# Minibinder variants against a DUF7668 domain-containing protein

The target is a DUF7668 domain-containing protein from Gammaproteobacteria.

Target sequence: MTVPIVKDEETQQPIPTIWRDTIVKIVDAIRFNNIDDFNAIPYVKGVSEKDAEGFQENIEDYGCRLTNLPDATWQSSTCQWMREYWDALIDLYTVEEGESDLALYLRVHEKGQKFEFEVMSIHVG

Starting binder sequence: QFLRPNKATLSMDMERVSGNRYEVAVDYRVAGEDYSTIVYVERIGDGFELEASARLRENPEIFERLRERVARALAR

Predicted starting complex, target first:
Amino acid sequence: MTVPIVKDEETQQPIPTIWRDTIVKIVDAIRFNNIDDFNAIPYVKGVSEKDAEGFQENIEDYGCRLTNLPDATWQSSTCQWMREYWDALIDLYTVEEGESDLALYLRVHEKGQKFEFEVMSIHVG
Amino acid sequence: QFLRPNKATLSMDMERVSGNRYEVAVDYRVAGEDYSTIVYVERIGDGFELEASARLRENPEIFERLRERVARALAR
Repeated sequence: MTVPIVKDEETQQPIPTIWRDTIVKIVDAIRFNNIDDFNAIPYVKGVSEKDAEGFQENIEDYGCRLTNLPDATWQSSTCQWMREYWDALIDLYTVEEGESDLALYLRVHEKGQKFEFEVMSIHVG
Repeated sequence: QFLRPNKATLSMDMERVSGNRYEVAVDYRVAGEDYSTIVYVERIGDGFELEASARLRENPEIFERLRERVARALAR
């Protein structure tokens, strides 16, 4: 079923279906620590080598290895409209734990009829 | 910051302080509240024992996640 985009400052919402392919690509690029793949994803704000190293350090400190992002994440991951953008938390999965405590924090900006994605952090959340 | 108050979470950072003994800095969230504590771990035979606060032990989902993560860290 298609999940719509909702601008409601009061409630958390499931991740809109049209964002999901891009989010999967983001996770894959981070999983493989491939900054060139990351920075080639359309409508994703590029990251520096330092930022990419920070993502890897947080994952390493957690002590697990990410898997590809499974469809199960869409049952728990959420976003919320913050007046000018959405905040989103994407639950990450690992080989060791399955569903982990790690989340990918994104901001999603509306740019005309398209969306631009900004990776803010990977953290327990 | 965007938070999910109903989501229980756990992070840990384990350091060995002597041969068989470790200190684990634990941060966890339950029921919308954040807690920080130190858990003490001792290897005993081919297993280990955890010394944790009563509050942490009263949260069995979080406590079991911690036990599993400690077990994996010690197995390295």

All structures and effects here are computed predictions, not measurements, and real binding may differ.

## Around the target's Asp91 and Asp101

What does Lys7→Tyr do in the binder's N-terminal loop? It is expected to hurt badly, and the starting design remains the incumbent. Lys7 forms a salt bridge with the target's Asp91 and rests against its Gly125. The variant cannot be placed reliably on the target, plausibly because a neutral ring cannot replace that charge pair.

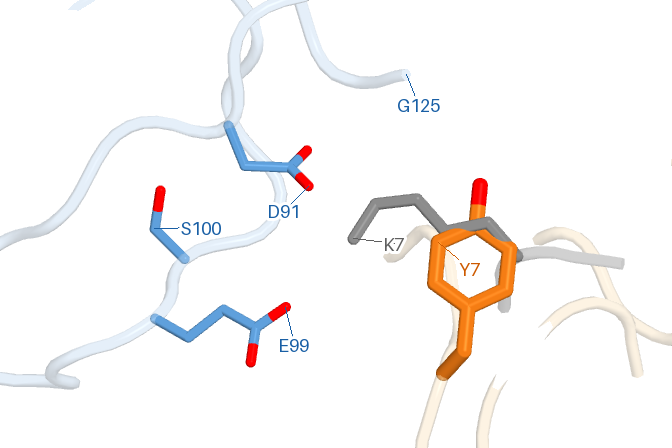
Lys7→Tyr is laid onto the earlier pose, with the old side chain gray, the new one orange, and target Asp91, Glu99, Ser100 and Gly125 blue. In every panel, a dashed line is a polar contact in that particular model; only those that persist from model to model count as bonds in the text.

How does Leu10→Phe fare in the binder's first strand? The calculation disfavors it. Leu10 hydrogen-bonds to the target's Asp101 through the backbone, which phenylalanine could in principle also do. Yet the variant has no dependable binding geometry, and the contacts do not explain why.

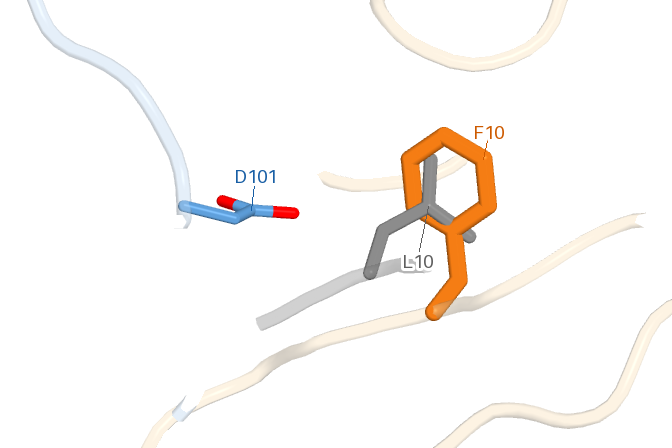
Leu10→Phe is shown beside target Asp101.

What follows from Arg69→Ala in the binder's second helix? The predicted effect is strongly negative. Arg69 lies against the target's Tyr62, hydrogen-bonds to it, and forms salt bridges with its Glu97 and Asp101. A methyl group offers neither the reach nor the charge, which probably explains why no convincing complex emerges.

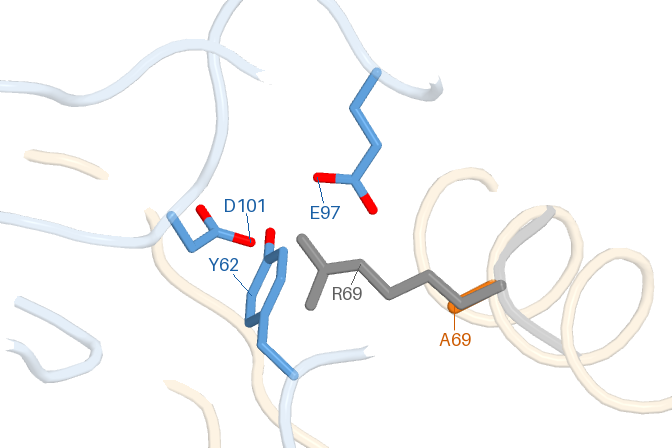
Arg69→Ala is overlaid on the earlier pose with target Tyr62, Glu97 and Asp101.

And Arg65→Lys, one turn earlier in that helix? This mutation is expected to help, and the variant becomes the incumbent. Lysine keeps the salt bridge to the target's Asp101 and also packs against it. The binder's Thr9 gains contact with Asp101 too, while its Gln1 and Lys7 lose their packing against target Tyr105 and Gly125, respectively. The smaller charged group may allow a closer fit around the aspartate.

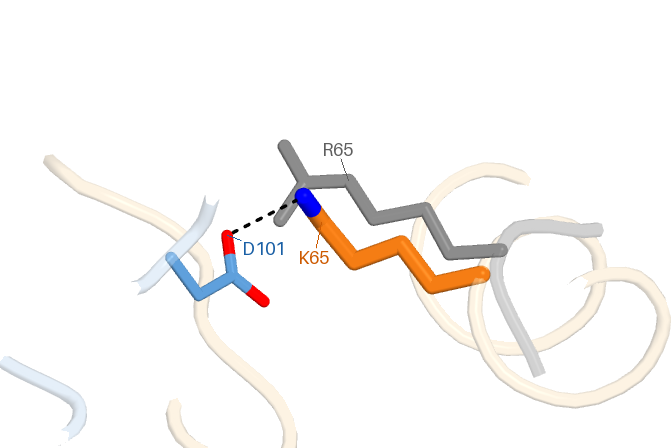
Arg65→Lys appears next to target Asp101.

## The N-terminal loop and the Asp101 contacts

What happens with Phe2→Arg in the binder's N-terminal loop? The predicted effect is negative. Phe2 nestles among the target's Gln12 and strand residues Thr78, Cys79, Gln80, Asp87, Ala88 and Leu89, whereas arginine only grazes Gln12. The binder's Leu3 picks up packing against target Gln12, Gln80 and Asp87 but loses its backbone hydrogen bond to Gln12, suggesting that the loop rearranges without the ring.

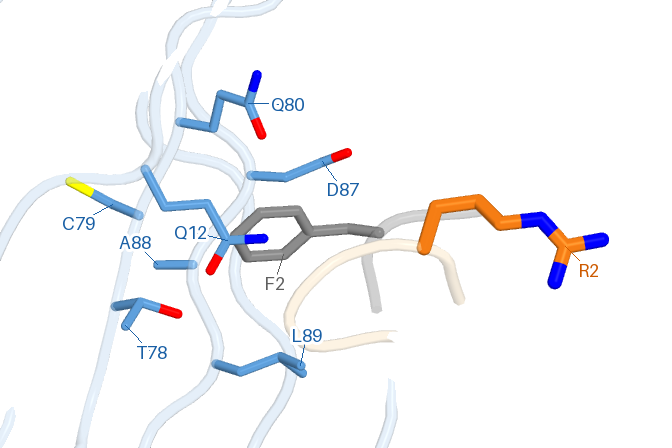
Phe2→Arg is shown with target Gln12, Thr78 to Gln80, and Asp87 to Leu89.

How does the binder's first strand respond to Thr9→Asn? The variant is heavily disfavored by the calculation. Thr9 fits against the target's Asp101, Val124 and Gly125, and with asparagine the binder's placement becomes uncertain. Threonine's branched side chain suits a strand and offers a methyl group for packing, so both shape and contact may suffer.

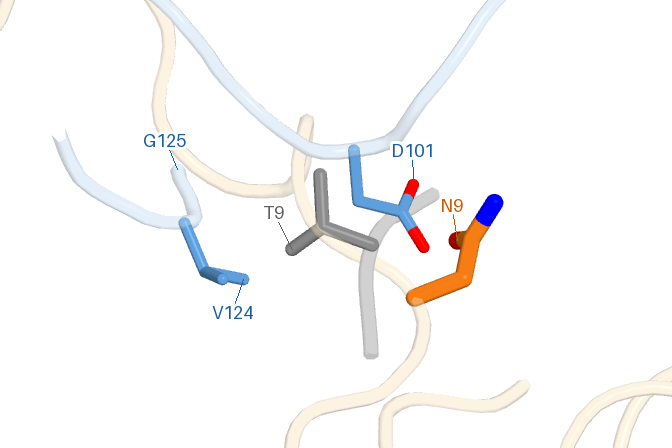
Thr9→Asn is drawn among target Asp101, Val124 and Gly125.

What is the effect of Lys65→Ala in the binder's second helix? It is expected to hurt greatly. Alanine cannot make the lysine's salt bridge to target Asp101 and has little with which to pack there. No reliable complex is predicted, consistent with a need for positive charge at this position.

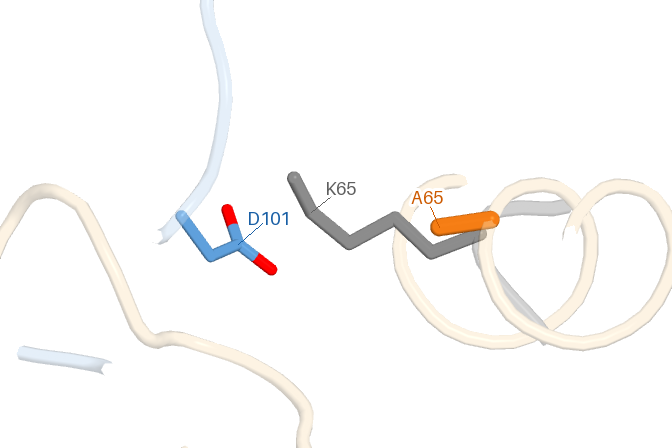
Lys65→Ala is superimposed on the earlier pose beside target Asp101.

Where does Phe2→Trp leave the binder? The calculation disfavors it relative to the incumbent. Tryptophan still meets the target's Gln12, Thr78, Asp87, Ala88 and Leu89, but loses phenylalanine's contacts with Cys79 and Gln80. The larger ring seems to occupy the same patch while matching its shape less well.

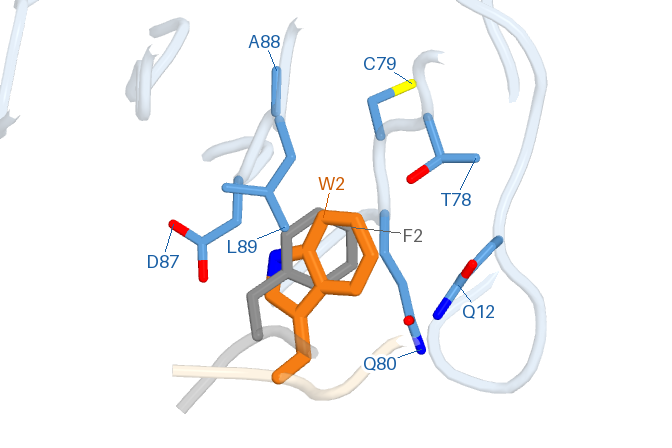
Phe2→Trp appears with target residues including Thr78, Cys79, Gln80 and Leu89.

What about Gln1→Pro, at the tip of the binder's loop? The predicted effect is positive, and Pro1 joins Lys65 in the incumbent. Glutamine has no persistent target contact in the preceding design, whereas proline sits against the target's Tyr105. The binder's Lys7 also regains its packing with target Gly125. Proline rings often pair well with aromatic side chains, which may account for the gain.

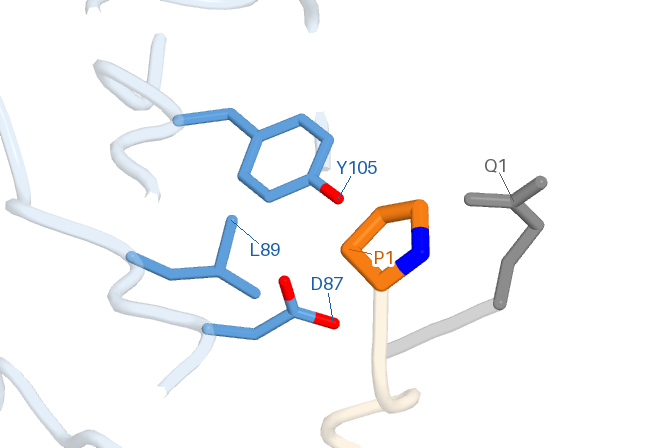
Gln1→Pro is shown near target Asp87, Leu89 and Tyr105.

## The chain ends and the first strand

Does Arg76→His, at the binder's C-terminus, change anything? It is expected to hurt. Arg76 only brushes the target's Glu60 and Gly63, and histidine holds no lasting contact. Weaker attraction to the glutamate is possible, but such faint contacts give little basis for an explanation.

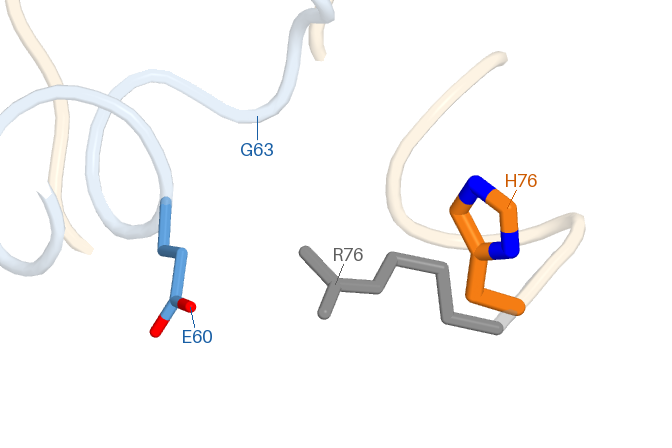
Arg76→His is drawn with target Glu60 and Gly63.

How does Phe2→Gln compare with the incumbent? Its predicted effect is strongly negative. The incumbent's ring touches the target's Gln12, Thr78, Cys79, Gln80, Asp87 and Leu89, while glutamine merely skims Gln12. The binder's Leu3 gains packing against target Gln12, Gln80 and Ala88, apparently too little to make up for the ring.

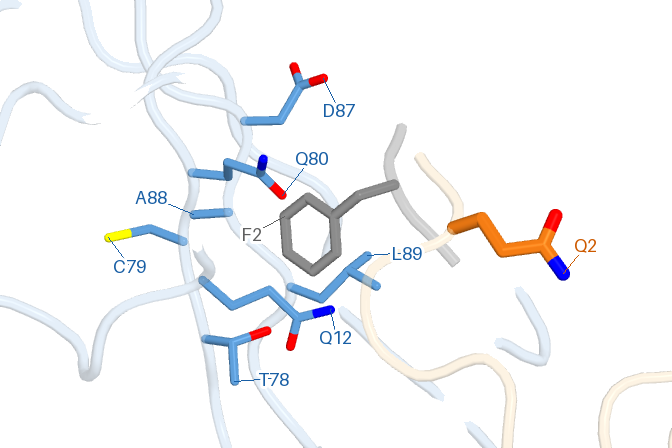
Phe2→Gln is pictured with target residues including Gln12, Gln80 and Ala88.

What comes of Phe2→Tyr, which adds a hydroxyl to the binder's ring? The calculation disfavors it by a wide margin. Tyrosine loses the target's strands and keeps only a glancing contact with its Gln12. The binder's Leu3 settles against target Asp87, Ala88 and Leu89, and its Lys7 loses both packing and a hydrogen bond with target Gly125. The site may have no room or partner for the hydroxyl.

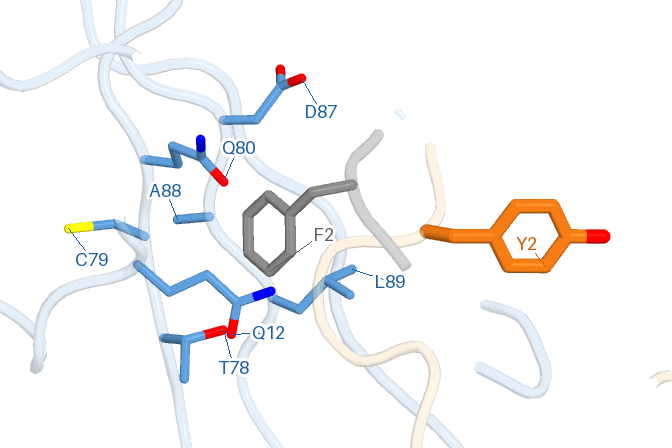
Phe2→Tyr is shown with target residues including Gln12, Asp87, Ala88 and Leu89.

How does Ser11→Ile play out in the binder's first strand? It is expected to hurt severely. Ser11 lies against the target's Val124, and although isoleucine might seem a natural partner for valine, the variant has no well-defined place on the target. The space may suit only a small residue, though one substitution cannot separate size from polarity.

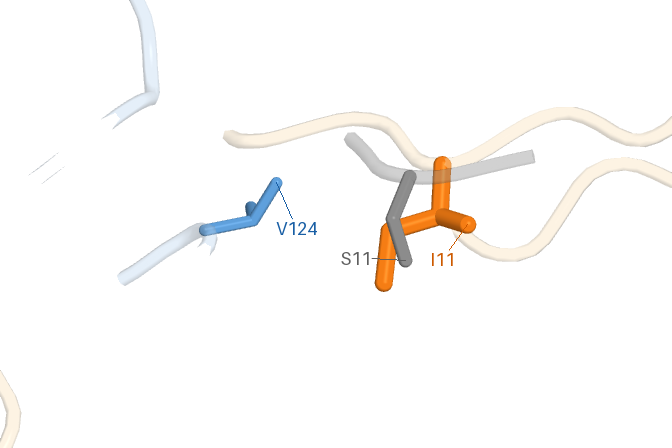
Ser11→Ile appears beside target Val124.

What does the binder's loop make of Phe2→Asp? The predicted effect is large and negative. Aspartate keeps none of the ring's contacts. The binder's Pro1 now touches target Asp87 and its Leu3 touches target Thr78 and Asp87, while its Lys7 loses a hydrogen bond to the backbone of target Gly125. A short acid is probably ill suited to burial, especially near Asp87.

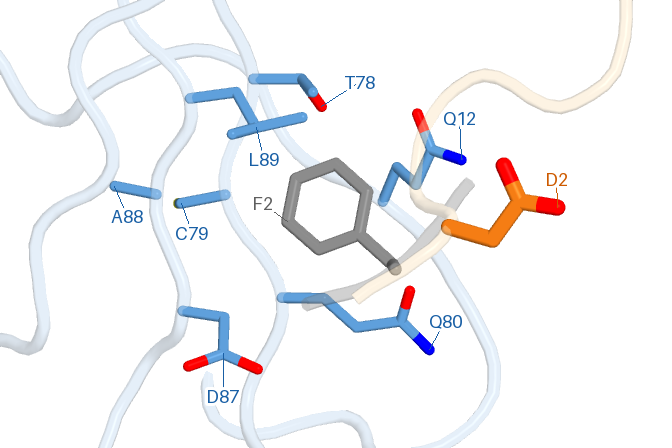
Phe2→Asp is drawn with target residues including Thr78, Gln80 and Asp87.

## The second helix and the Phe2 site

What results from Ile62→Met in the binder's second helix? It is favored by the calculation and is carried forward with Pro1 and Lys65. Neither isoleucine nor methionine makes a sustained contact with the target, although the binder's Arg76 gains a hydrogen bond to the backbone of target Glu60. The helix may sit a little differently, but the contacts do not establish a cause.

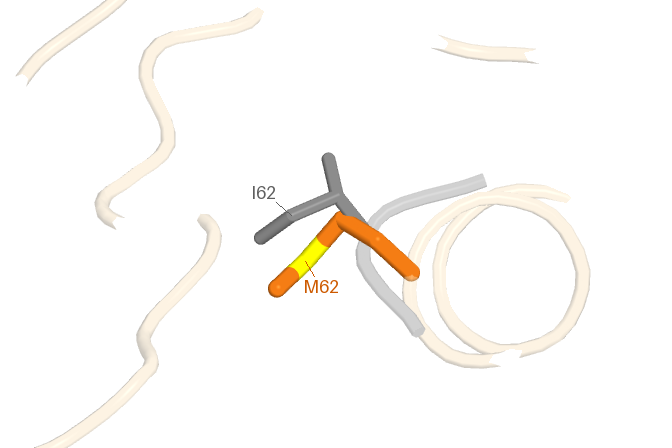
Ile62→Met is shown with no target residue close enough to draw.

How does Arg72→Lys fare farther along that helix? This mutation is expected to hurt a great deal. Arg72 lies along the target's Glu96 and Glu97 and forms a salt bridge with the latter, while the lysine variant yields no trustworthy arrangement. Since the charge is unchanged, arginine's reach or its broad guanidinium group probably matters here, in contrast to position 65.

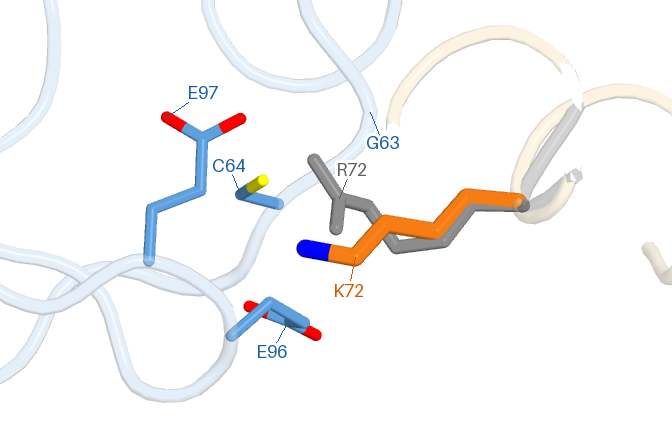
Arg72→Lys is laid onto the earlier pose with target Gly63, Cys64, Glu96 and Glu97.

What if the binder carries Lys65→Glu? The calculation strongly disfavors the variant. An acid replaces the lysine that pairs with target Asp101, and the binding geometry becomes uncertain. Loss of the salt bridge, perhaps compounded by repulsion, is the likely reason.

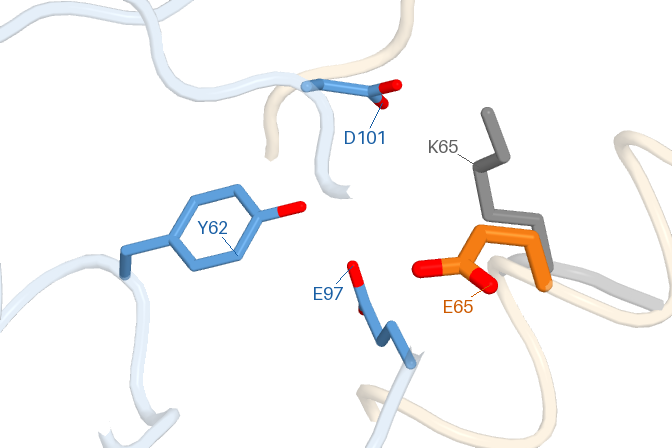
Lys65→Glu is overlaid on the earlier pose near target Tyr62, Glu97 and Asp101.

Back in the binder's loop, what does Phe2→Lys do? Its predicted effect is sharply negative. Lysine finds no stable contact on the patch that phenylalanine covers, although the binder's Leu3 gains packing against target Gln80, Asp87 and Ala88. Even with Asp87 nearby, the site seems to reward a fitted ring over a positive charge.

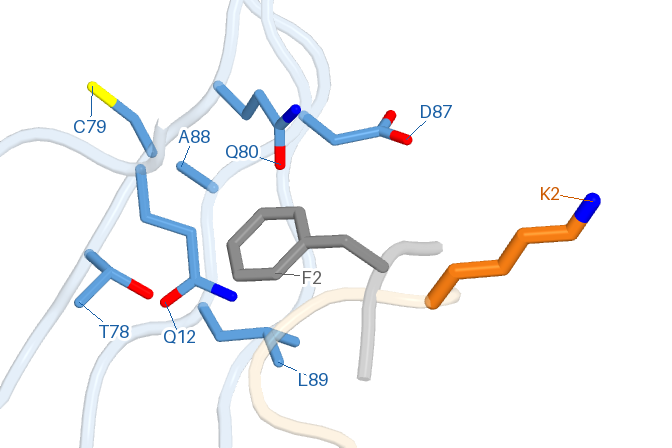
Phe2→Lys appears with target residues including Gln80, Asp87 and Ala88.

And Lys65→Asp in the binder's second helix? It is expected to hurt badly, so the incumbent stands. Aspartate cannot reproduce lysine's salt bridge with target Asp101, and no credible complex is predicted. As with alanine and glutamate, the missing positive charge is the simplest explanation.

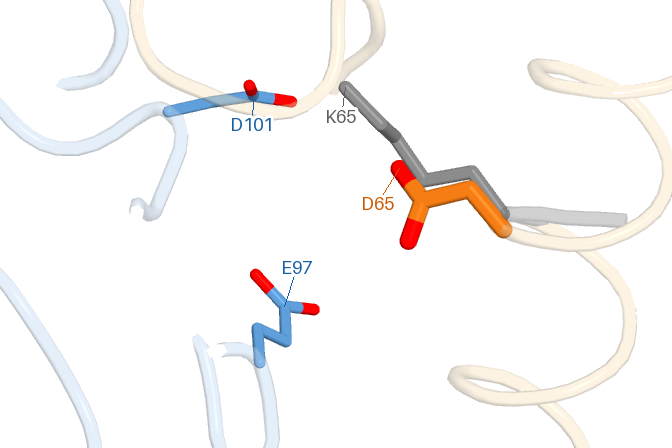
Lys65→Asp is superimposed on the earlier pose with target Glu97 and Asp101.

## The whole interface

The best design overall carries Gln1→Pro/Ile62→Met/Arg65→Lys, and the calculation favors it far above the starting design, with a confidently modelled interface.

Final binder sequence: PFLRPNKATLSMDMERVSGNRYEVAVDYRVAGEDYSTIVYVERIGDGFELEASARLRENPEMFEKLRERVARALAR

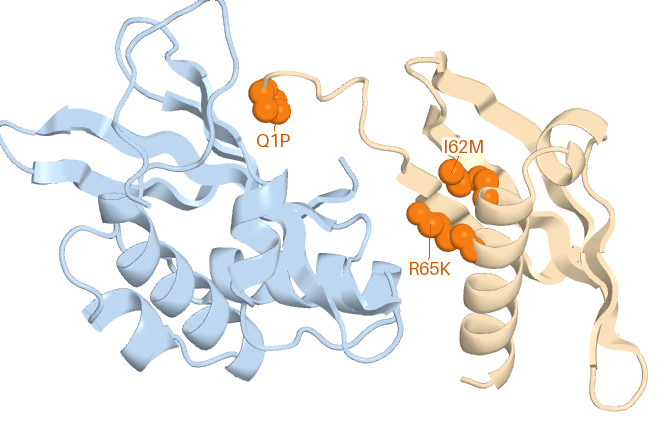
The final complex shows the target in pale blue and the binder in pale orange, with side chains that differ from the start as orange spheres.

Against the target's strands, the predictions favor a binder loop with proline at position 1, beside target Tyr105, and phenylalanine at position 2, on the patch around target Cys79, Gln80 and Leu89. Binder Lys7 and Arg4 pair with target Asp91, and binder Leu3 makes a backbone hydrogen bond to target Gln12, though positions 3 and 4 are untested. In the first strand, the preferred binder residues are Thr9, Leu10 and Ser11, running past target Asp101, Val124 and Gly125.

Facing the target's acidic Glu96, Glu97 and Asp101, the predictions favor positive side chains of particular shapes: lysine at binder position 65 and arginine at 69 and 72. They also prefer methionine to isoleucine at 62, apparently indirectly, and arginine to histidine at 76.

The changes predicted to be worth avoiding in the binder are polar, charged or larger aromatic residues at position 2, bulkier replacements along positions 9 to 11, loss of positive charge at 7, 65 or 69, and lysine in place of arginine at 72.